Target, a bacterial putative OsmC-like protein: MTTARVQPTNINGVAVDQLFQTIDAIKAAPAIAKFKFRIRNQWTEGACNNSTVDTYDGAGQNLSRSKPFVLEADEPSVLLGKDTAANPVEHLLHALAACLTTSMVYHAAAQGIQIQEVESSLEGDIDLHGFLELDSNVRNGYQGIQVKFKIKADVPDDQLEKIGQLGPRHSPVFDSLTKGVPVSVTAERL

Starting binder, a 65-residue minibinder: NDLSEETEQEIMELMQIVFAAQQQISEVENDDSLSEEEKEEKIEALEEIIQAAFAQIKKKIKENQ

Here is the predicted structure of the unmutated complex.
């Protein structure tokens, strides 16, 4: 007698059975849920700088990837960059879009809700008088960010609206941005 | 939770096995030297390891409630 093939339950590309099993493990051993994420950044020239994304910590251990990711940053030419990569404030919009999407898709899957398609558009306004120190009444960061989701799912319209709020409700990036986090900066000589 | 520190550590170690197997699945999926059939066989074996580890976690939780 051969063993039966094991297949995880999959909704929206999420292994939902493993998600709930992980939740049960975390309830029993809370330290499993303590994660630390890291990047290392190196400036090259002008506005160009690159971040390497490699090891992280979870469940009391250091975890690695077989191949690190590289995230490149630059500025548009009108901001004296070479326009070779997205700029830092565009990377912020990407992080927000990605986290809202993953949070929506994961939490919808946990509720047994299939999403057929989801896309979003994001935009935000920045007034450079802040960054350039030309007006102390103008903040350095975004004046505001607007997010629009388009969702295709076989659910009633009122449930579709609730699906649209799963991202803002649960997203770590949304929470970090809208409620803020303490940030410390130190410098030392190379 | 009501679990002893030793039981919590045992569950943590089982979860580390799950994480290691999940990492290996990603490595298999991204390995261009493997055929699709080879990927499926390796992933199936790794999924069985994951399920066995979760079964042990569930058993430890039940035995200590």
């Amino acid at each position: 007698m051969t063993t039966a093939r094991v297949q995880p339950t999959n909704i929206n590309g999420v292994a939902v059975d493993q998600l709930f099993q992980t939740i049960d493990a975390i309830k029993a051993a809370p330290a499993i849920a303590k994660f630390k994420f890291r990047i290392r950044n190196q400036w090259t020239e002008g506005a160009c700088n690159n971040s390497t994304v490699d090891t992280y910590d979870g469940a009391g251990q250091n975890l690695s990837r077989s191949k690190p990711f590289v995230l490149e940053a630059d500025e548009p030419s009108v901001l004296l960059g070479k326009d070779t990569a997205a700029n830092p404030v565009e990377h912020l919009l990407h992080a927000l879009a990605a986290c809202l999407t993953t949070s929506m898709v994961y939490h919808a899957a946990a509720q047994g809700i299939q999403i057929q398609e989801v896309e979003s558009s994001l935009e935000g306004d920045i007034d450079l008088h802040g960054f350039l120190e030309l007006d102390s009444n103008v903040r350095n960061g975004y004046q505001g960010i607007q997010v629009k989701f388009k969702i295709k799912a076989d659910v009633p319209d009122d449930q579709l609206e609730k699906i649209g709020q799963l991202g803002p409700r649960h997203s770590p990036v949304f929470d970090s941005l809208t409620k803020g986090v303490p940030v410390s900066v130190t410098a030392e000589r190379l | 939770n009501d679990l002893s520190e030793e039981t919590e550590q045992e569950i943590m170690e089982l979860m580390q096995i799950v994480f290691a197997a999940q990492q290996q699945i990603s490595e298999v999926e991204n390995d261009d030297s493997l055929s699709e059939e080879e990927k499926e066989e390796k992933i199936e074996a790794l999924e069985e390891i994951i399920q066995a580890a979760f079964a042990q976690i569930k058993k430890k939780i039940k035995e200590n409630q």

The site combined a helical surface of the target (Gln18, Gln21, Thr22, Ala25, Ala28, Ile32) with neighbouring loop and strand residues, including Ala29, Phe35, Ala59, Gln61 and Ser64. The binder met it with two helices and its N-terminal loop. All structures and binding outcomes described here were predicted by computation, and none was measured. Mutations always refer to the binder, and each round was built on and compared with the current lead, initially the starting design.

In round 1, p.Met15Leu + p.Ile61Asn was predicted to destabilize the complex severely. Binder Met15, in helix 1, had rested against target Thr22 and Ile32, and Ile61, in helix 2, against target Ala28. The variant could not be placed reliably, so its contacts were unknown. A shorter, branched leucine or a polar asparagine could each have spoiled a nonpolar fit.

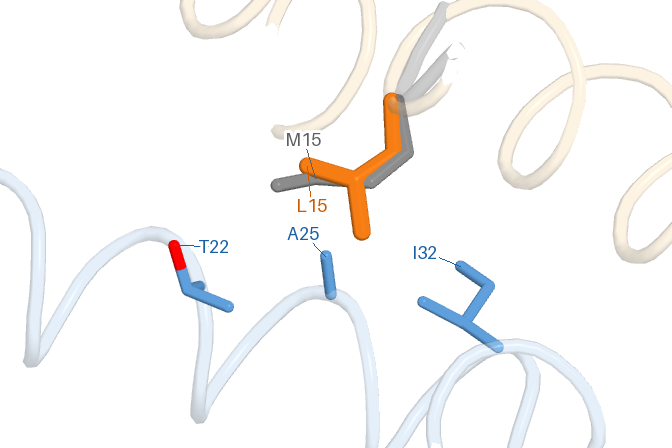
The p.Met15Leu mutation near target Thr22, Ala25 and Ile32, with the old side chain in gray, the new one in orange and target residues in blue. In every panel, a dashed line is a polar contact in that particular model; the text counts only contacts that most of the models share.

Round 2 introduced p.Gln23Arg + p.Glu47Leu and ranked about level with the current lead. Arginine preserved the hydrogen bond from binder position 23, in helix 1, to the backbone of target Ser64. Leucine in helix 2 gave up the bond from Glu47 to target Gln18, suggesting that this bond was dispensable.

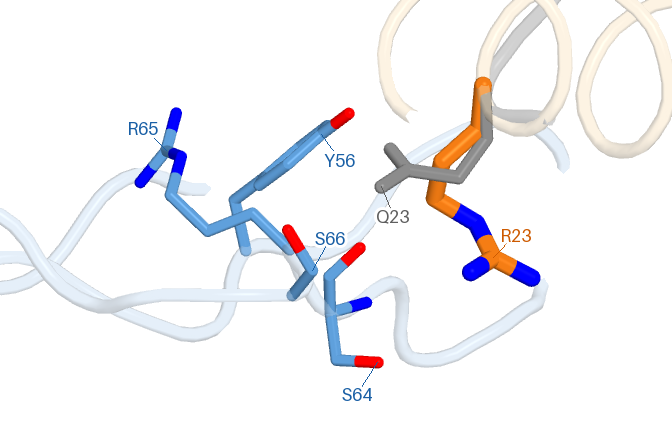
The p.Gln23Arg mutation beside target Tyr56, Ser64, Arg65 and Ser66.

With p.Asn1Ser + p.Glu44Ala in round 3, predicted binding was essentially unchanged. The binder's N-terminal serine still hydrogen-bonded to the backbone of target Ala28 and also touched Pro30. Alanine in helix 2 lost the contact Glu44 had made with target Arg5, at no evident net cost.

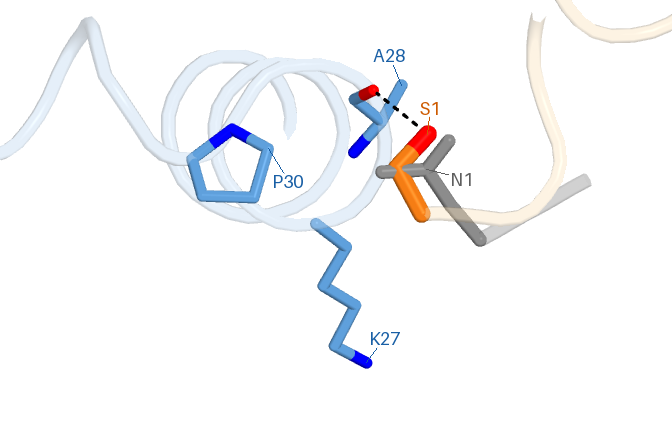
The p.Asn1Ser mutation with target Lys27, Ala28 and Pro30.

Round 4, p.Ile11Ser + p.Met15Glu, ranked far worse. In helix 1, Ile11 had covered target Ala25 and Ala29, next to the Met15 contact with Thr22 and Ile32. No dependable binding arrangement emerged for the variant. Placing a hydroxyl and a charge against this largely nonpolar patch probably sacrificed packing while making water costly to displace.

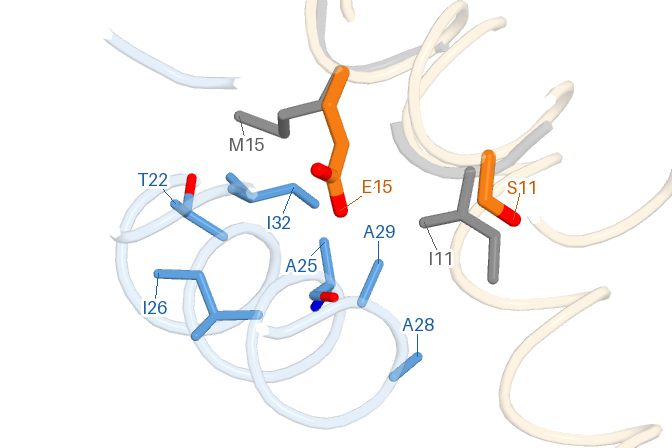
The p.Ile11Ser and p.Met15Glu mutations laid onto the earlier design's pose, near target Thr22, Ala25, Ala29 and Ile32.

For p.Met15Trp + p.Gln16Ser in round 5, predicted binding was much weaker. Tryptophan kept target Ile32 but exchanged Thr22 for Ala59. Binder Gln16 had hydrogen-bonded to the backbone of target Ala59 and lain along Gln61, whereas serine only grazed Gln61. Binder Ile11 also left target Ala25, and Phe19 moved from Ala59 to Leu63. The bulky indole may have displaced helix 1, while serine seemed too short to replace glutamine.

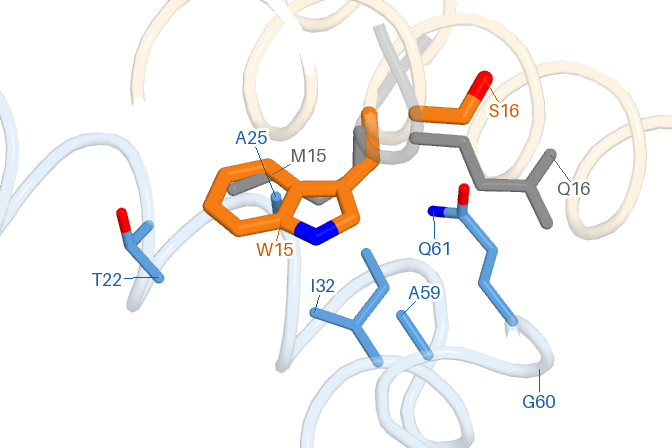
The p.Met15Trp and p.Gln16Ser mutations among target Thr22, Ile32, Ala59 and Gln61.

Round 6 combined p.Gln16Asp + p.Phe54Leu, which was predicted to destabilize the complex greatly. Aspartate, shorter than glutamine and lacking a side-chain hydrogen-bond donor, lost the bond to target Ala59. In helix 2, Phe54 had spanned target Gln18 and Gln21, but leucine retained only Gln21. Binder Glu8 and Met12 also lost packing, so the disturbance extended beyond the mutated positions.

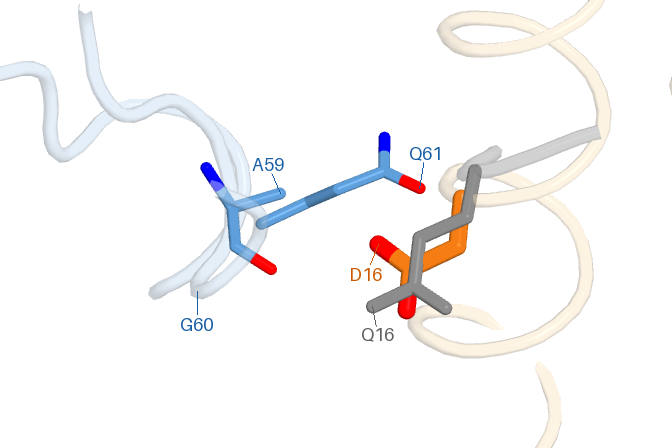
The p.Gln16Asp mutation facing target Ala59, Gly60 and Gln61.

The round 7 variant, p.Met12Ser + p.Phe19Tyr, ranked worse. Met12 in helix 1 had filled the space by target Ala31, Ile32 and Ala59, while serine made only glancing contact. Tyrosine kept the contacts of Phe19 with target Phe35 and Ala59, added Gly58, and hydrogen-bonded to the backbone of Ile32. Lost nonpolar packing or the cost of burying a hydroxyl may have outweighed that bond.

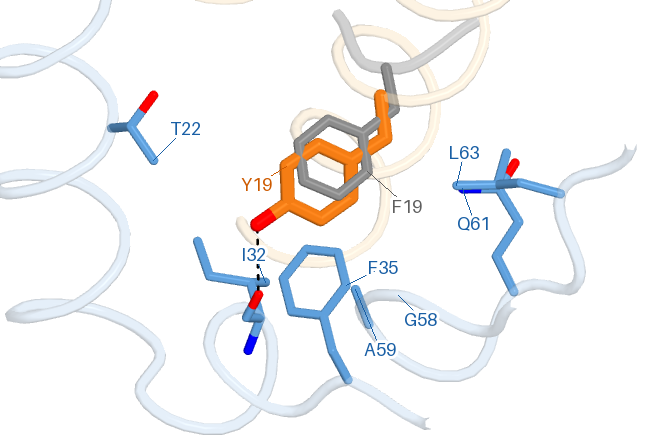
The p.Phe19Tyr mutation near target Ile32, Phe35, Gly58 and Ala59.

In round 8, p.Glu8Tyr + p.Glu48Met left the ranking much as it was. Tyrosine in helix 1 extended the contact of Glu8 with target Ala29 to Pro30 and Ala31, and hydrogen-bonded to the Ala31 backbone. Position 48, in helix 2, had no persistent contact with the target before or after. Losses elsewhere, including binder Ile11 against target Ala25, may have offset the added contacts.

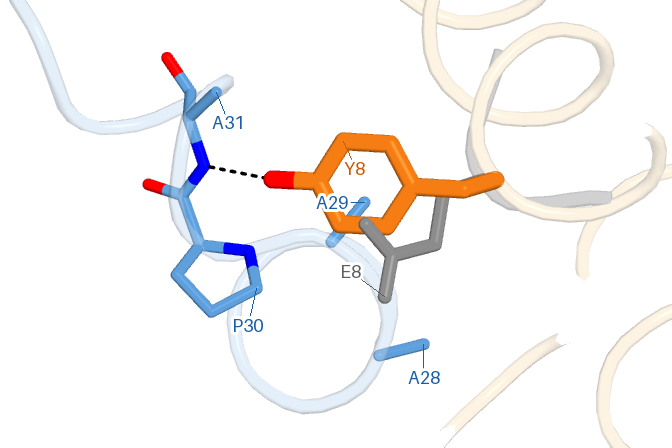
The p.Glu8Tyr mutation alongside target Ala28, Ala29, Pro30 and Ala31.

Round 9 tested p.Glu8Leu + p.Met12Thr, with no clear change in predicted binding. Leucine maintained the contact with target Ala29, while threonine merely brushed Ala29, Ile32 and Ala59. The extensive packing of Met12 was thus not essential in this combination, which cautioned against blaming round 7 on its loss alone.

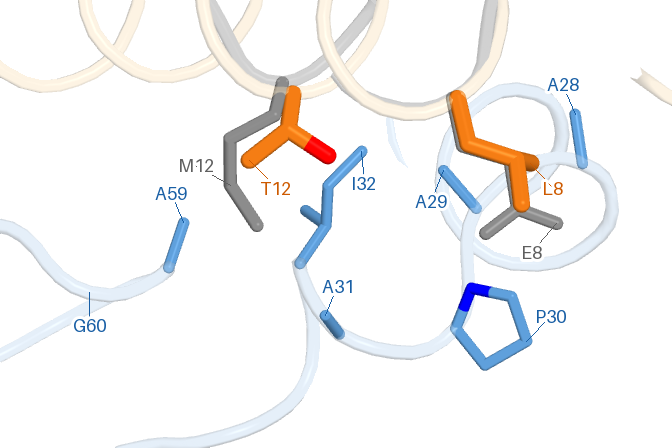
The p.Glu8Leu and p.Met12Thr mutations near target Ala29, Ala31, Ile32 and Ala59.

Predicted binding was weaker in round 10, with p.Met15Phe + p.Gln16Thr. Phenylalanine retained target Thr22 and Ile32 and added Ala25, which binder Ile11 no longer reached. Threonine still lay against target Gln61 but lacked the bond to Ala59. That missing bond, or a rigid ring where flexible methionine had fitted, could have explained the decline.

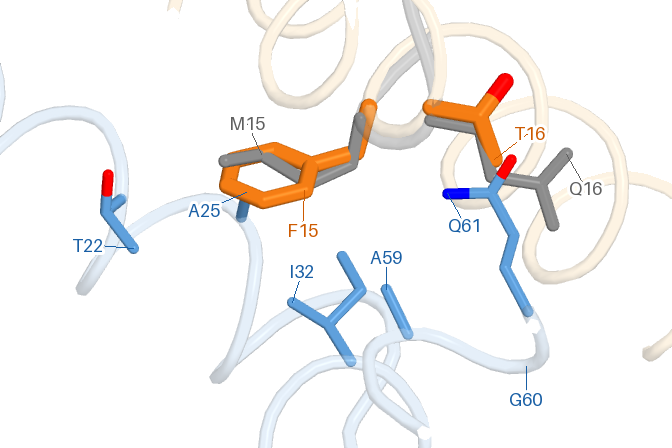
The p.Met15Phe and p.Gln16Thr mutations with target Thr22, Ala25, Ile32, Ala59 and Gln61.

Round 11, p.Gln22Asp + p.Glu44Tyr, ranked on a par with the current lead. Aspartate in helix 1 preserved the hydrogen bond to target Gln18, and tyrosine took over the packing against target Arg5. The bonds from binder Gln23 and Glu47 disappeared while Gln16 and Phe19 gained contacts. These outer positions appeared tolerant of varied chemistry.

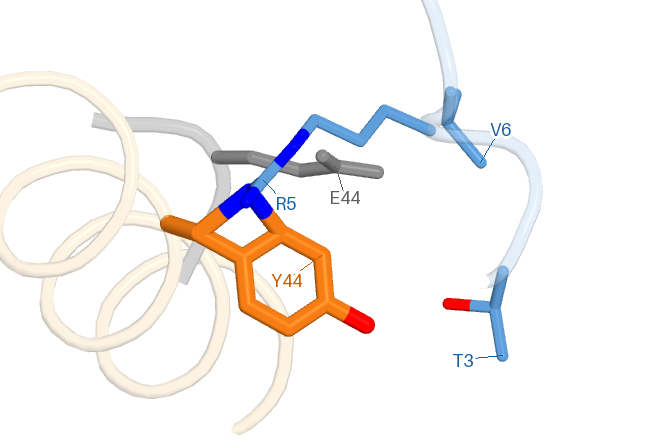
The p.Glu44Tyr mutation beside target Thr3, Arg5 and Val6.

In round 12, p.Leu3Tyr + p.Asn30Arg was predicted to stabilize the complex, and the variant became the current lead. Tyrosine in the N-terminal loop sat on target Ala28, as leucine had. Asn30 in helix 1 had made no lasting contact, and arginine brought a positive charge near target Arg65, normally an unfavorable pairing. Neither contact readily explained the gain. It may have come from shifts elsewhere: binder Gln16 added a backbone hydrogen bond with target Gln61, Phe19 reached Ile32, and Gln23 traded its Ser64 bond for contact with Tyr56.

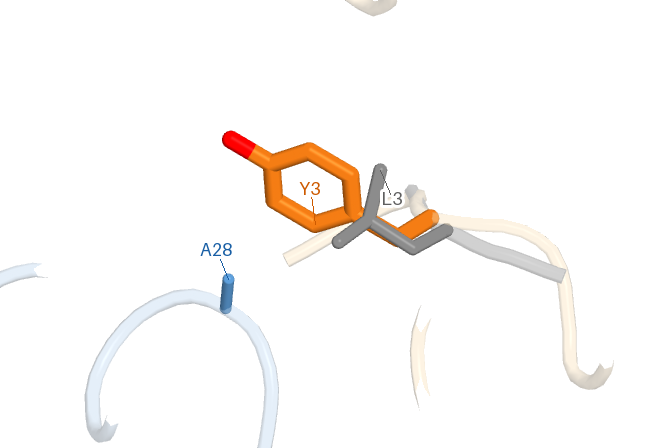
The p.Leu3Tyr mutation next to target Ala28.

Round 13 applied p.Tyr3His + p.Phe54Glu to this new lead and ranked worse. Histidine did not hold the contact with target Ala28, and glutamate scarcely met Gln18 and Gln21. Binder Gln22 and Glu47 lost their bonds to target Gln18, and Ile57 left Ala25. Together with round 6, this suggested that a broad aromatic ring at position 54 helped seat helix 2, although neither round isolated it.

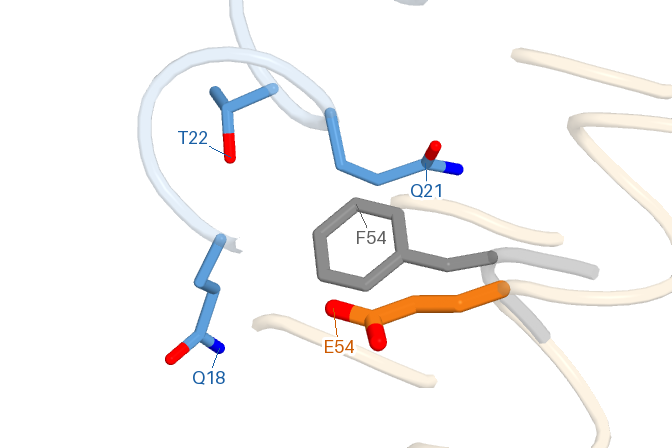
The p.Phe54Glu mutation opposite target Gln18, Gln21 and Thr22.

The pair p.Ile11Phe + p.Glu48Val, in round 14, made little difference to predicted binding. Phenylalanine leaned on target Ala28, where isoleucine had covered Ala25 and Ala29, and position 48 again stayed clear of the target. Position 11 seemed able to accept another large hydrophobic residue.

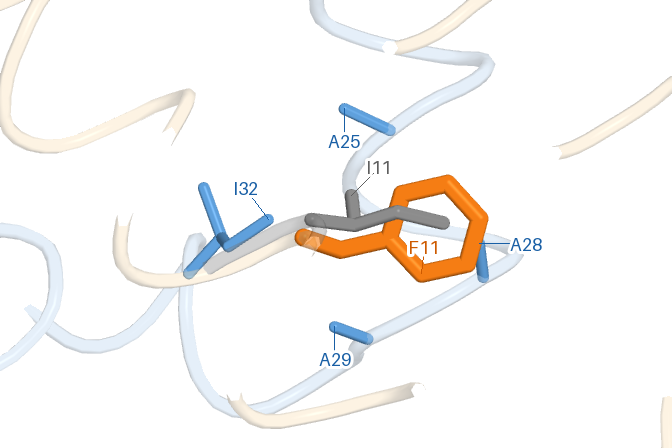
The p.Ile11Phe mutation near target Ala25, Ala28, Ala29 and Ile32.

Round 15, p.Glu27Lys + p.Glu48Asp, was predicted to destabilize the complex. In the current lead, Glu27 in helix 1 lay against target Arg65 and hydrogen-bonded to both the backbone and side chain of Ser66. Lysine kept only packing against Ser66, and binder Gln23 switched from target Tyr56 back to Ser64. Since position 48 remained out of contact, lysine was the likelier cause, being unable to accept hydrogen bonds through its side chain and sharing the charge of Arg65.

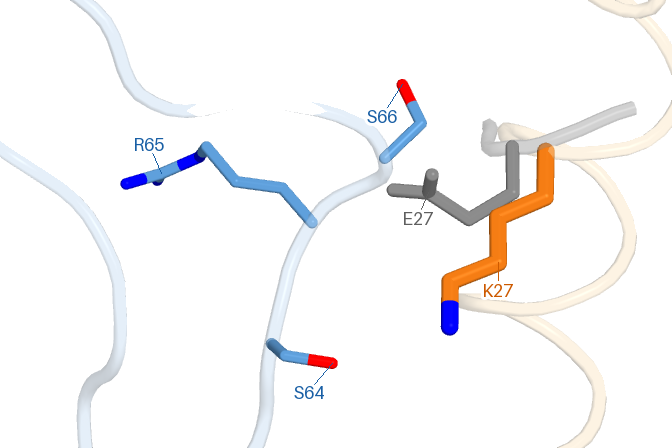
The p.Glu27Lys mutation facing target Ser64, Arg65 and Ser66.

With p.Glu8Gln + p.Glu27Asn in round 16, predicted binding was stronger, and both mutations were carried forward. Glutamine settled on target Ala29, which Glu8 had only skimmed in the current lead. Asparagine hydrogen-bonded to the backbones of target Ser64 and Ser66 and lay against Arg65 and Ser66. Binder Arg30 gained packing and a backbone hydrogen bond at target Lys67. A short amide that can both donate and accept bonds plausibly suited this loop, though the contributions of the two mutations were not separated.

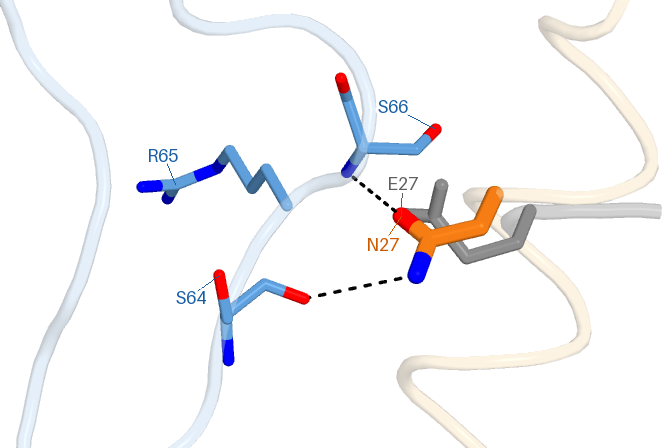
The p.Glu27Asn mutation with target Ser64, Arg65 and Ser66.

The best design overall carried p.Leu3Tyr + p.Glu8Gln + p.Glu27Asn + p.Asn30Arg. It ranked far better than the starting binder, and its interface was predicted with confidence.

Final binder: NDYSEETQQEIMELMQIVFAAQQQISNVERDDSLSEEEKEEKIEALEEIIQAAFAQIKKKIKENQ

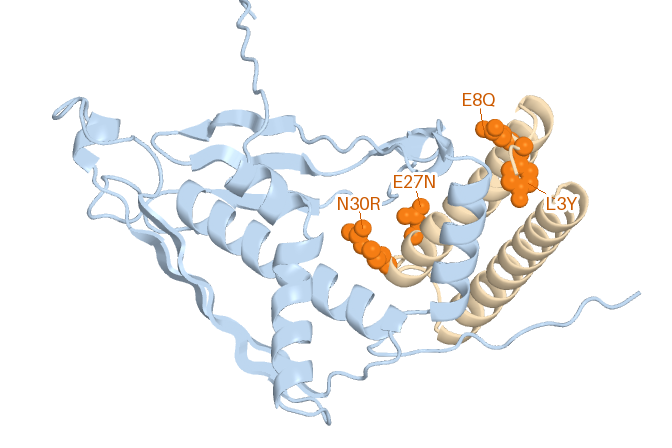
The whole final complex, with the target in pale blue, the binder in pale orange and the side chains that differ from the start as orange spheres.

For this target, the predictions favored a hydrophobic centre on helix 1: binder Met15 against target Thr22, Ala25 and Ile32, a large nonpolar residue at position 11, and Phe19 against Ile32, Phe35 and Ala59. They also favored keeping Gln16, which reached the Ala59 backbone, and Phe54 across Gln18 and Gln21, with Tyr3 and Ile61 by Ala28. Along the target's Ser64 to Lys67 loop, the preferred arrangement was polar, with binder Asn27 and Arg30 bonding to the backbone and Asp32 forming a salt bridge with Lys67. Positions 1, 8, 22, 23, 44, 47 and 48 appeared permissive.

The changes to avoid were replacing Met15, shortening Gln16, removing the ring at position 54, making position 11 or 61 polar, and placing lysine at position 27. The combination p.Met12Ser + p.Phe19Tyr was also disfavored. Because all mutations were made in pairs, these preferences for individual positions remained inferences from the predictions.